# Mutating a nanobody against Halorhodospira Hpt protein

The target is the Hpt protein from Halorhodospira.

Target sequence: MSDRPVIDLEELLDNIGRDEQLADMLLERIQQDLPVRLATLRDALDRGDPEAAHQVSHPIKGALASVRAVEARECARNLDDAARTGDLATARACLPGLEQAAERLEAAIKARRARTS

Starting nanobody, numbered sequentially along the chain: EVQLVESGGGLVQPGGSLTLSCAASGSSLSPYVMAWYRQAPGKKRELVAGIINPDNIKYMDSVKGRFTISRDNAKNSVYLQMNSLRAEDTAVYYCAALILEGEDFYRYWGQGTLVTVSS

Predicted starting complex, target first:
Amino acid sequence: MSDRPVIDLEELLDNIGRDEQLADMLLERIQQDLPVRLATLRDALDRGDPEAAHQVSHPIKGALASVRAVEARECARNLDDAARTGDLATARACLPGLEQAAERLEAAIKARRARTS
Amino acid sequence: EVQLVESGGGLVQPGGSLTLSCAASGSSLSPYVMAWYRQAPGKKRELVAGIINPDNIKYMDSVKGRFTISRDNAKNSVYLQMNSLRAEDTAVYYCAALILEGEDFYRYWGQGTLVTVSS
């Protein structure tokens, strides 16, 4: 299904009392934090350290769920599940998809910021 | 679990200034979006200002240019400098720590500090 939104904005807004300024601040926080966390995740997977990878991927999954980043959350969940069980090969295989979903998320946040600023 | 304690409220004349402080304990403030809200009698609690970092700050329109929010993660504290105070600024001011975790949004409140602007 290719019509799913990058961010389910209506669900996010409903969850936070429909405060648009707050939604924008929360999305900006994700945009600032996510690239650093993905780099840390890549480093942990490159070293072959699934526990370190899980310690990073678990909070990534949570943050993406909270802003209703539909595709990115699914990718993070798959990677996190693999890291949690020590399945390094699967976790490494999930990383490119997560990175691509994060790029789409960043683009969506930037587009929204340009409209609402 | 973060706990927040506000201080610095009081009685001030119109045109005066106050600095509100919010000290956090139990957790580092670093991962939180920090905010000040206020609630006047008979009104809804409203966002006054929010801060992620010095480059990402939001203010409600009626306080822009008069109020300044700042945070000091090393001191685990948030501040609201209020200048040119007006009677309409009279309210209980609440510090809030805001975080997205799991599928949920969490907002933690302090107990509030009263600001009264009166002659």

All structures and binding effects described here are computed predictions, not measurements.

## I52K, K58L, L100Q and R107I

As a result of I52K, K58L, L100Q and R107I, predicted affinity falls below that of the starting nanobody. Originally, I52 in CDR2 rests against target M25, E28 and R29, and K58 against target M25. In CDR3, L100 meets target L26 and S66, while R107 grazes target I16 and L22. The mutant cannot be placed reliably, and no single mutation can be blamed.

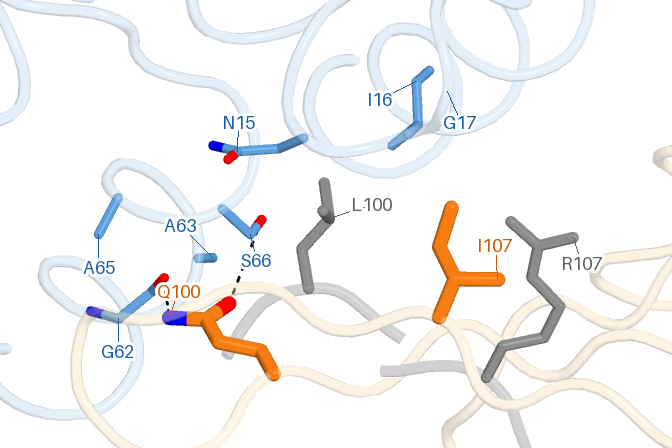
L100Q and R107I near target I16, A65 and S66, with old side chains gray, new ones orange and target residues blue. The close-ups each come from a single predicted structure, whose polar contacts are dashed; the text follows the consensus of the predictions, so the two can differ.

## K58Q and L100D

The prediction for K58Q with L100D is affinity-reducing. Glutamine shortens the side chain lying against target M25, and aspartate brings a charge to where leucine met target L26. Burying that charge could be costly, but there is no dependable model of the complex to check.

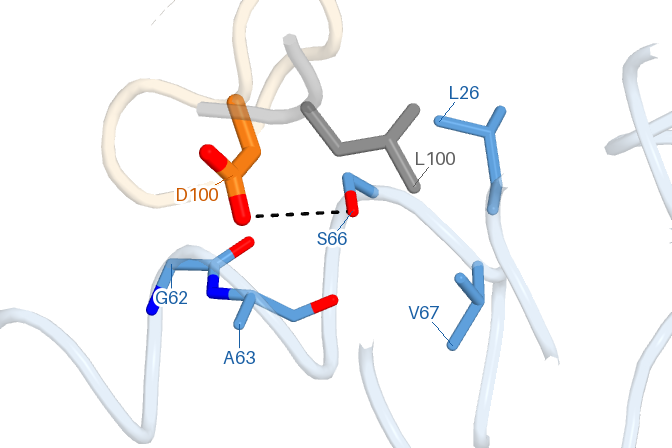
L100D with target L26, S66 and V67.

## I52M and E103H

Set against the starting design, the I52M and E103H variant is predicted to bind less well. Flexible methionine replaces a branched residue lying along target M25, E28 and R29, and histidine replaces the CDR3 glutamate beside target A65. The new contacts are uncertain, leaving the cause open.

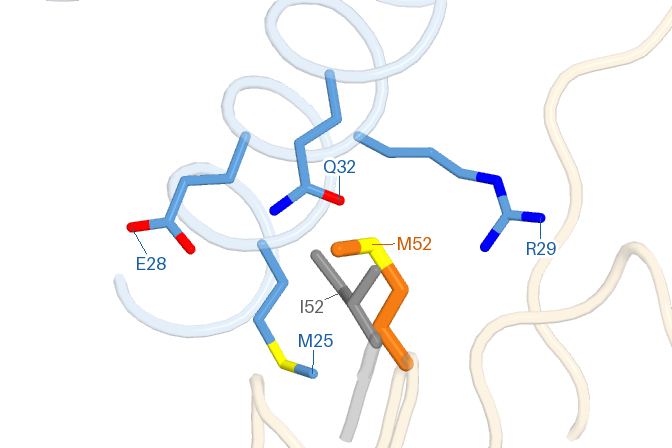
I52M with target M25, E28, R29 and Q32.

## V33A and L100Y

With V33A and L100Y, predicted affinity is lost. Alanine trims a CDR1 side chain that touches target M25, while tyrosine enlarges the one against target L26 and S66. No reliable binding arrangement emerges, and the two effects cannot be separated.

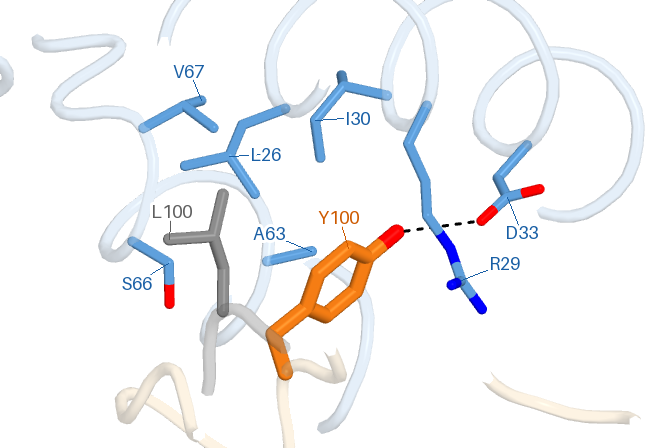
L100Y with target L26, R29 and S66.

## N56V and D104N

Together, N56V and D104N are computed to be affinity-enhancing. In CDR2, valine keeps asparagine's contact with target E28 and may suit the nonpolar stem of that glutamate. In CDR3, D104 had a backbone hydrogen bond to target S66, whereas N104 has no lasting partner. Either mutation could supply the gain, and both are carried forward.

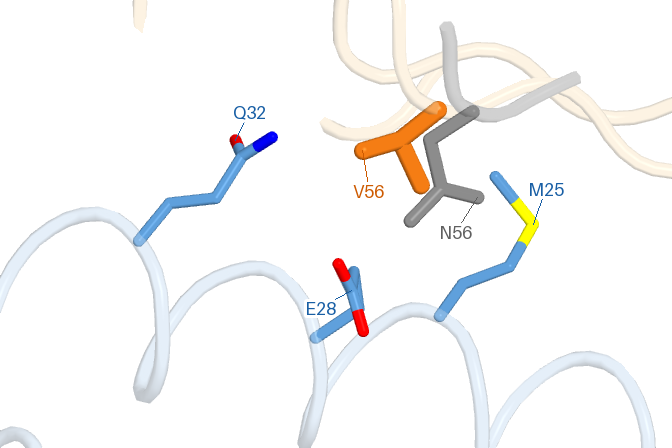
N56V with target M25, E28 and Q32.

## D55S

Compared with the best design so far, D55S gives about the same predicted binding. The CDR2 aspartate has no persistent contact, and serine only brushes target Q32, suggesting a peripheral position. Binder K58 gains a salt bridge with target E28 to no evident benefit, and D55 stays.

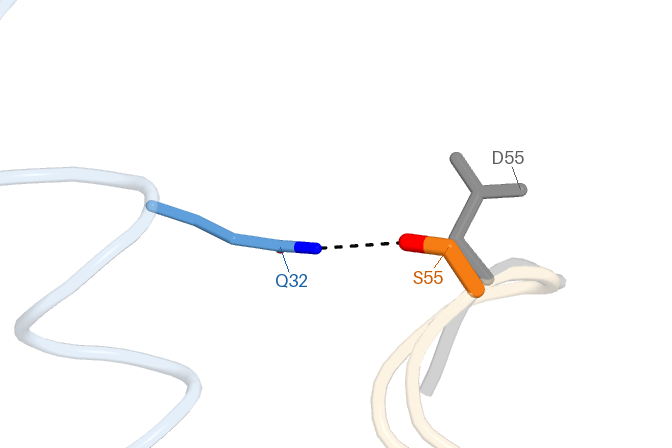
D55S with target Q32.

## K58M and F105T

K58M and F105T lower the predicted affinity. Methionine removes the charge beside target M25, while threonine replaces a CDR3 ring nestled against target I16, L22 and L26. A small polar residue probably covers that hydrophobic patch poorly, although the mutant's placement is uncertain and neither change is isolated.

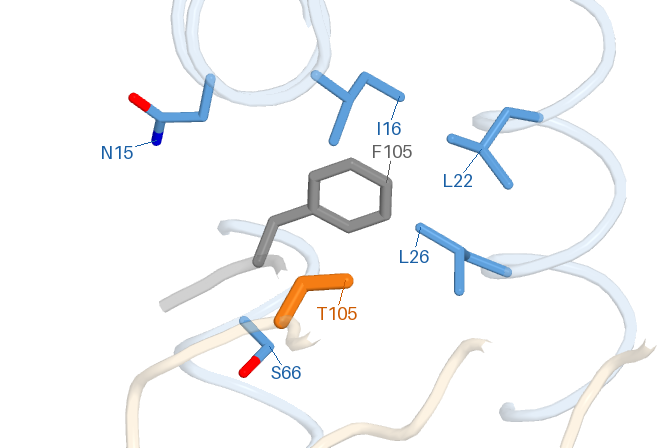
F105T with target I16, L22 and L26.

## F105D

On its own, F105D is predicted to be affinity-reducing. No trustworthy complex results, but the chemistry suggests a reason: aspartate gives up the ring's contact with target I16, L22 and L26 and offers these nonpolar residues a charge instead.

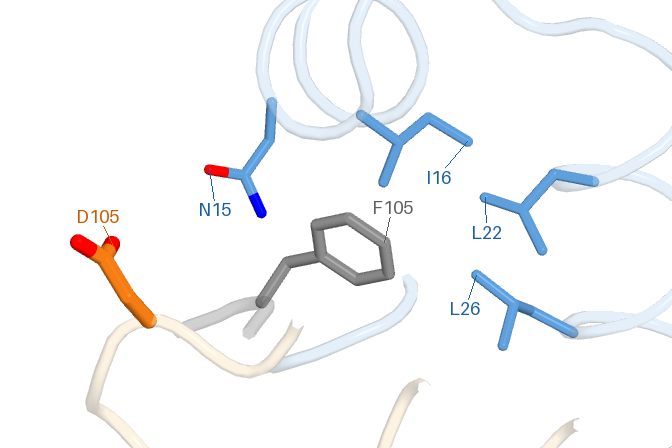
F105D laid onto the earlier design's pose, with target N15, I16, L22 and L26.

## E103G and F105W

Against the best design so far, the E103G and F105W variant shows far superior predicted binding. Tryptophan keeps the contacts with target I16 and L26, gives up target L22, and reaches target N15 and S66. Its backbone hydrogen-bonds to N15, and its side chain to the backbone of S66, a bond phenylalanine's ring cannot form.

Glycine sheds E103's contact with target A65 and salt bridge with target R73, but retains the backbone hydrogen bond to target R68. Binder Y32 and I52 now meet target L26 in place of L100, and V56 reaches target M25. The larger ring and a more flexible loop may both contribute, and both mutations are kept.

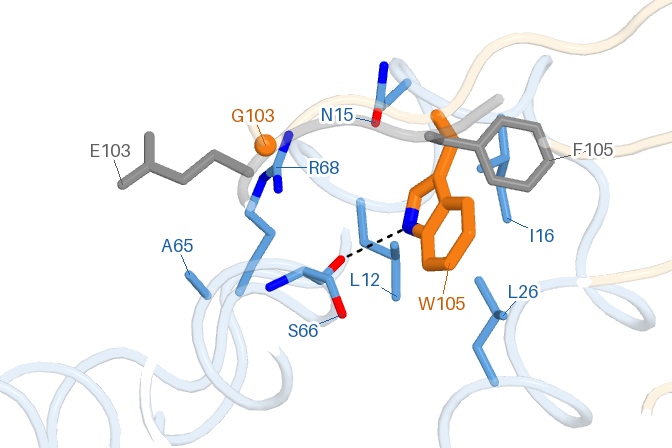
F105W and E103G with target N15, I16, L26, S66 and R68.

## Y32T, N53G, N104S and W105R

As a result of Y32T, N53G, N104S and W105R, predicted affinity drops sharply. Beforehand, Y32 in CDR1 lies against target L26 and R29, N53 in CDR2 skims target R29, and N104 hydrogen-bonds to target R68. Losing two aromatic rings and bringing a charge toward target I16 and L26 plausibly hurts, though the new contacts cannot be resolved.

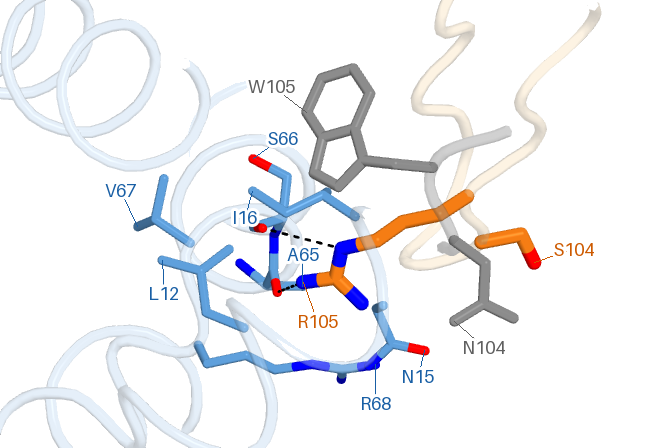
W105R and N104S with target N15, I16, S66 and R68.

## L100Y

L100Y alone is predicted to be affinity-enhancing. Tyrosine preserves leucine's contact with target S66 and adds a hydrogen bond to target R68, while binder N104 gains one to target N15. A hydroxyl-bearing ring seems to suit this polar edge, and it is carried forward. The earlier loss with L100Y may reflect the accompanying V33A or the different CDR3 around it.

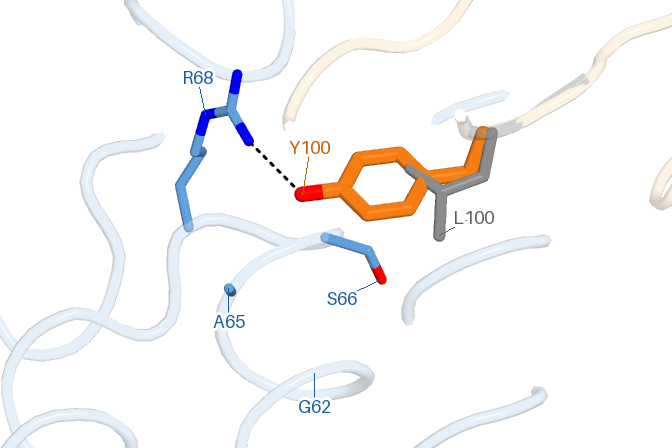
L100Y with target A65, S66 and R68.

## D55S in the Y100 background

When D55S is set against the updated best design, its modelled binding is essentially indistinguishable. Aspartate and serine both make only glancing contact with target E28 and Q32, which may explain the indifference. Binder K58 gains a contact with target Q21, but the mutation is not kept.

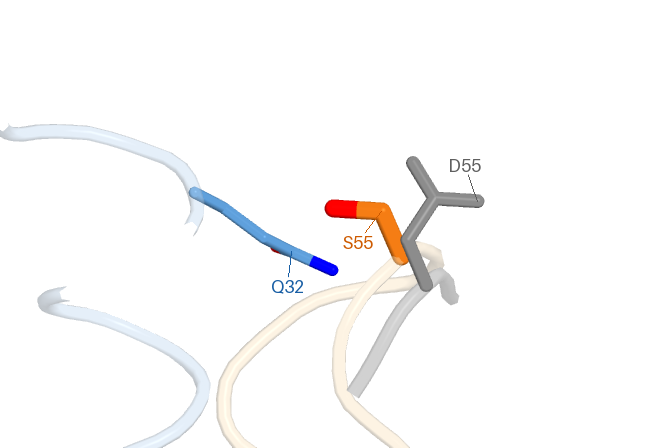
D55S beside target Q32.

## D55S and I99Y

With D55S and I99Y, much predicted affinity is lost. Serine still grazes target Q32 but no longer E28, and neither residue at CDR3 position 99 holds a target contact. Elsewhere, binder Y32 and L98 lose target L26, and V33 loses target M25. Binder L47, K58 and L98 gain contacts with target D19, E28 and L22, respectively. A shift away from the hydrophobic patch may be responsible, since the mutated residues' own contacts explain little.

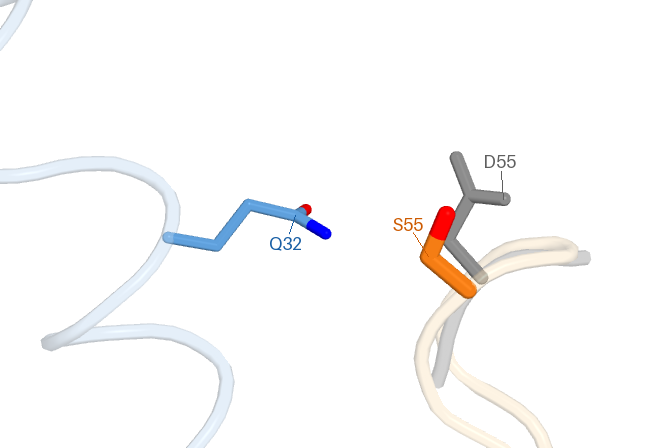
D55S shown with target Q32.

## S28T, S30R, I51V and I99Y

The combination of S28T, S30R, I51V and I99Y is computed to be affinity-enhancing. CDR1 positions 28 and 30, like position 99, have no stable target contact before or after, and CDR2 position 51 stays marginally in touch with target M25. The effect appears indirect: binder N53 gains a backbone hydrogen bond and D55 a salt bridge, both to target R29, while V33 moves from target M25 to L22. All four mutations are carried forward, with none individually credited.

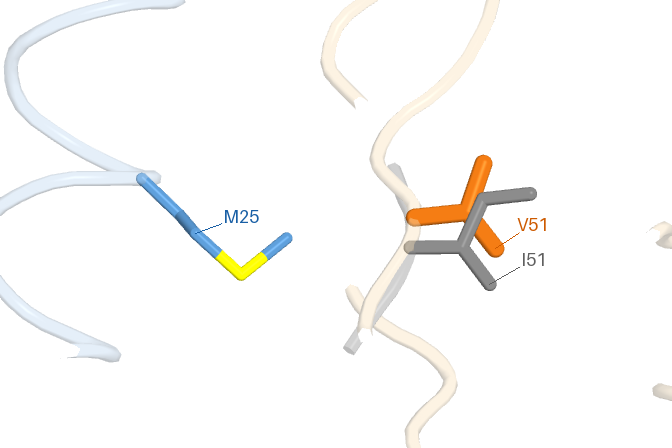
I51V with target M25.

## V33A, N53T, D55S and E101Y

The variant with V33A, N53T, D55S and E101Y roughly matches the best design so far in predicted binding. Alanine loses target L22, and threonine leans on target R29 in place of a backbone hydrogen bond. Serine trades the salt bridge with target R29 for hydrogen bonds to target Q32. CDR3 position 101 remains without a regular partner, and binder V56 loses target M25. Gains and losses may cancel, and nothing is kept.

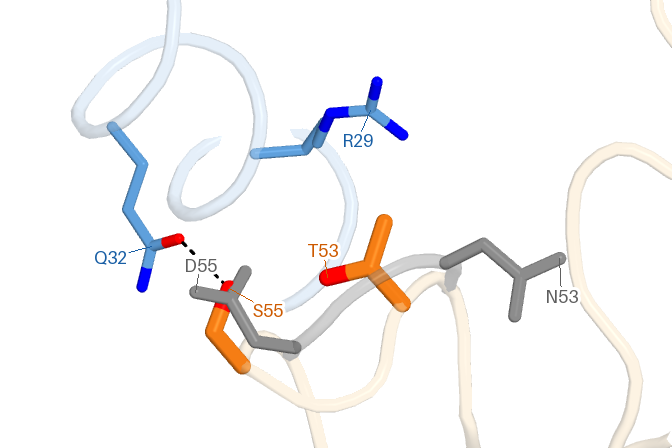
D55S and N53T with target R29 and Q32.

## Y32F, G50Q, G103K and W105L

Y32F, G50Q, G103K and W105L bring a large loss of predicted affinity. The ring against target L26 loses its hydroxyl, and long side chains replace glycines near target M25 and R68. Leucine, though hydrophobic, lacks tryptophan's breadth and its hydrogen bond to target S66. Any of these could matter, as the complex cannot be modelled with confidence.

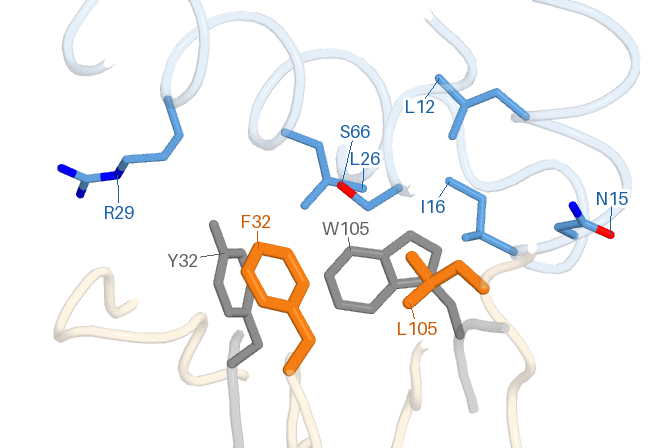
W105L and Y32F with target N15, I16, L26, R29 and S66.

## The final design

The best design overall carries S28T, S30R, I51V, N56V, I99Y, L100Y, E103G, D104N and F105W. It is predicted to bind far better than the starting nanobody, with a confidently modelled interface.

Final sequence: EVQLVESGGGLVQPGGSLTLSCAASGSTLRPYVMAWYRQAPGKKRELVAGVINPDVIKYMDSVKGRFTISRDNAKNSVYLQMNSLRAEDTAVYYCAALYYEGGNWYRYWGQGTLVTVSS

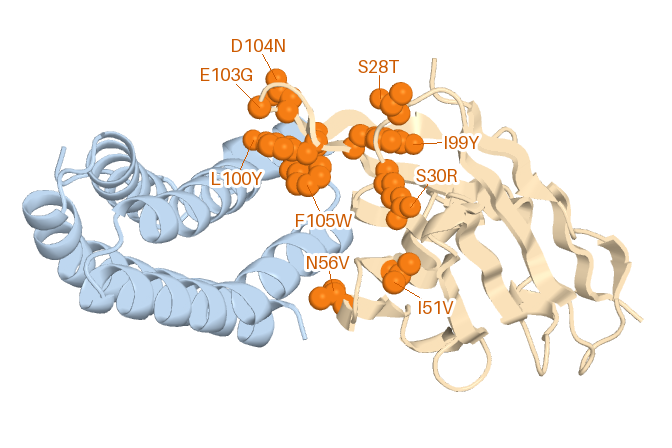
The final complex, with the target pale blue, the binder pale orange and side chains that differ from the start as orange spheres.

## What this target wants from a binder

The predictions favor nonpolar cover for target I16, L22, M25 and L26, supplied mainly by binder Y32, V33, I52, V56, L98 and W105. Polar contacts surround this patch: binder Y37 and R107 engage target D19, N53 and D55 engage target R29, and G103 and N104 engage target R68.

In CDR3, the favored combination is tryptophan at 105, offering both a broad ring and a hydrogen bond, with glycine at 103 and, in that setting, tyrosine at 100. In CDR2, the favored designs have branched hydrophobic residues at 52 and 56 and keep K58, while position 55 accepts aspartate or serine when changed alone.

The predictions argue against small or charged residues at 105. Every design that removes its aromatic ring fares worse, although only aspartate is tested alone. Replacing I52 or K58 also accompanies losses, always alongside other mutations. Finally, avoid judging a mutation from one combination, since I99Y and L100Y each appear in both a predicted loss and a predicted gain.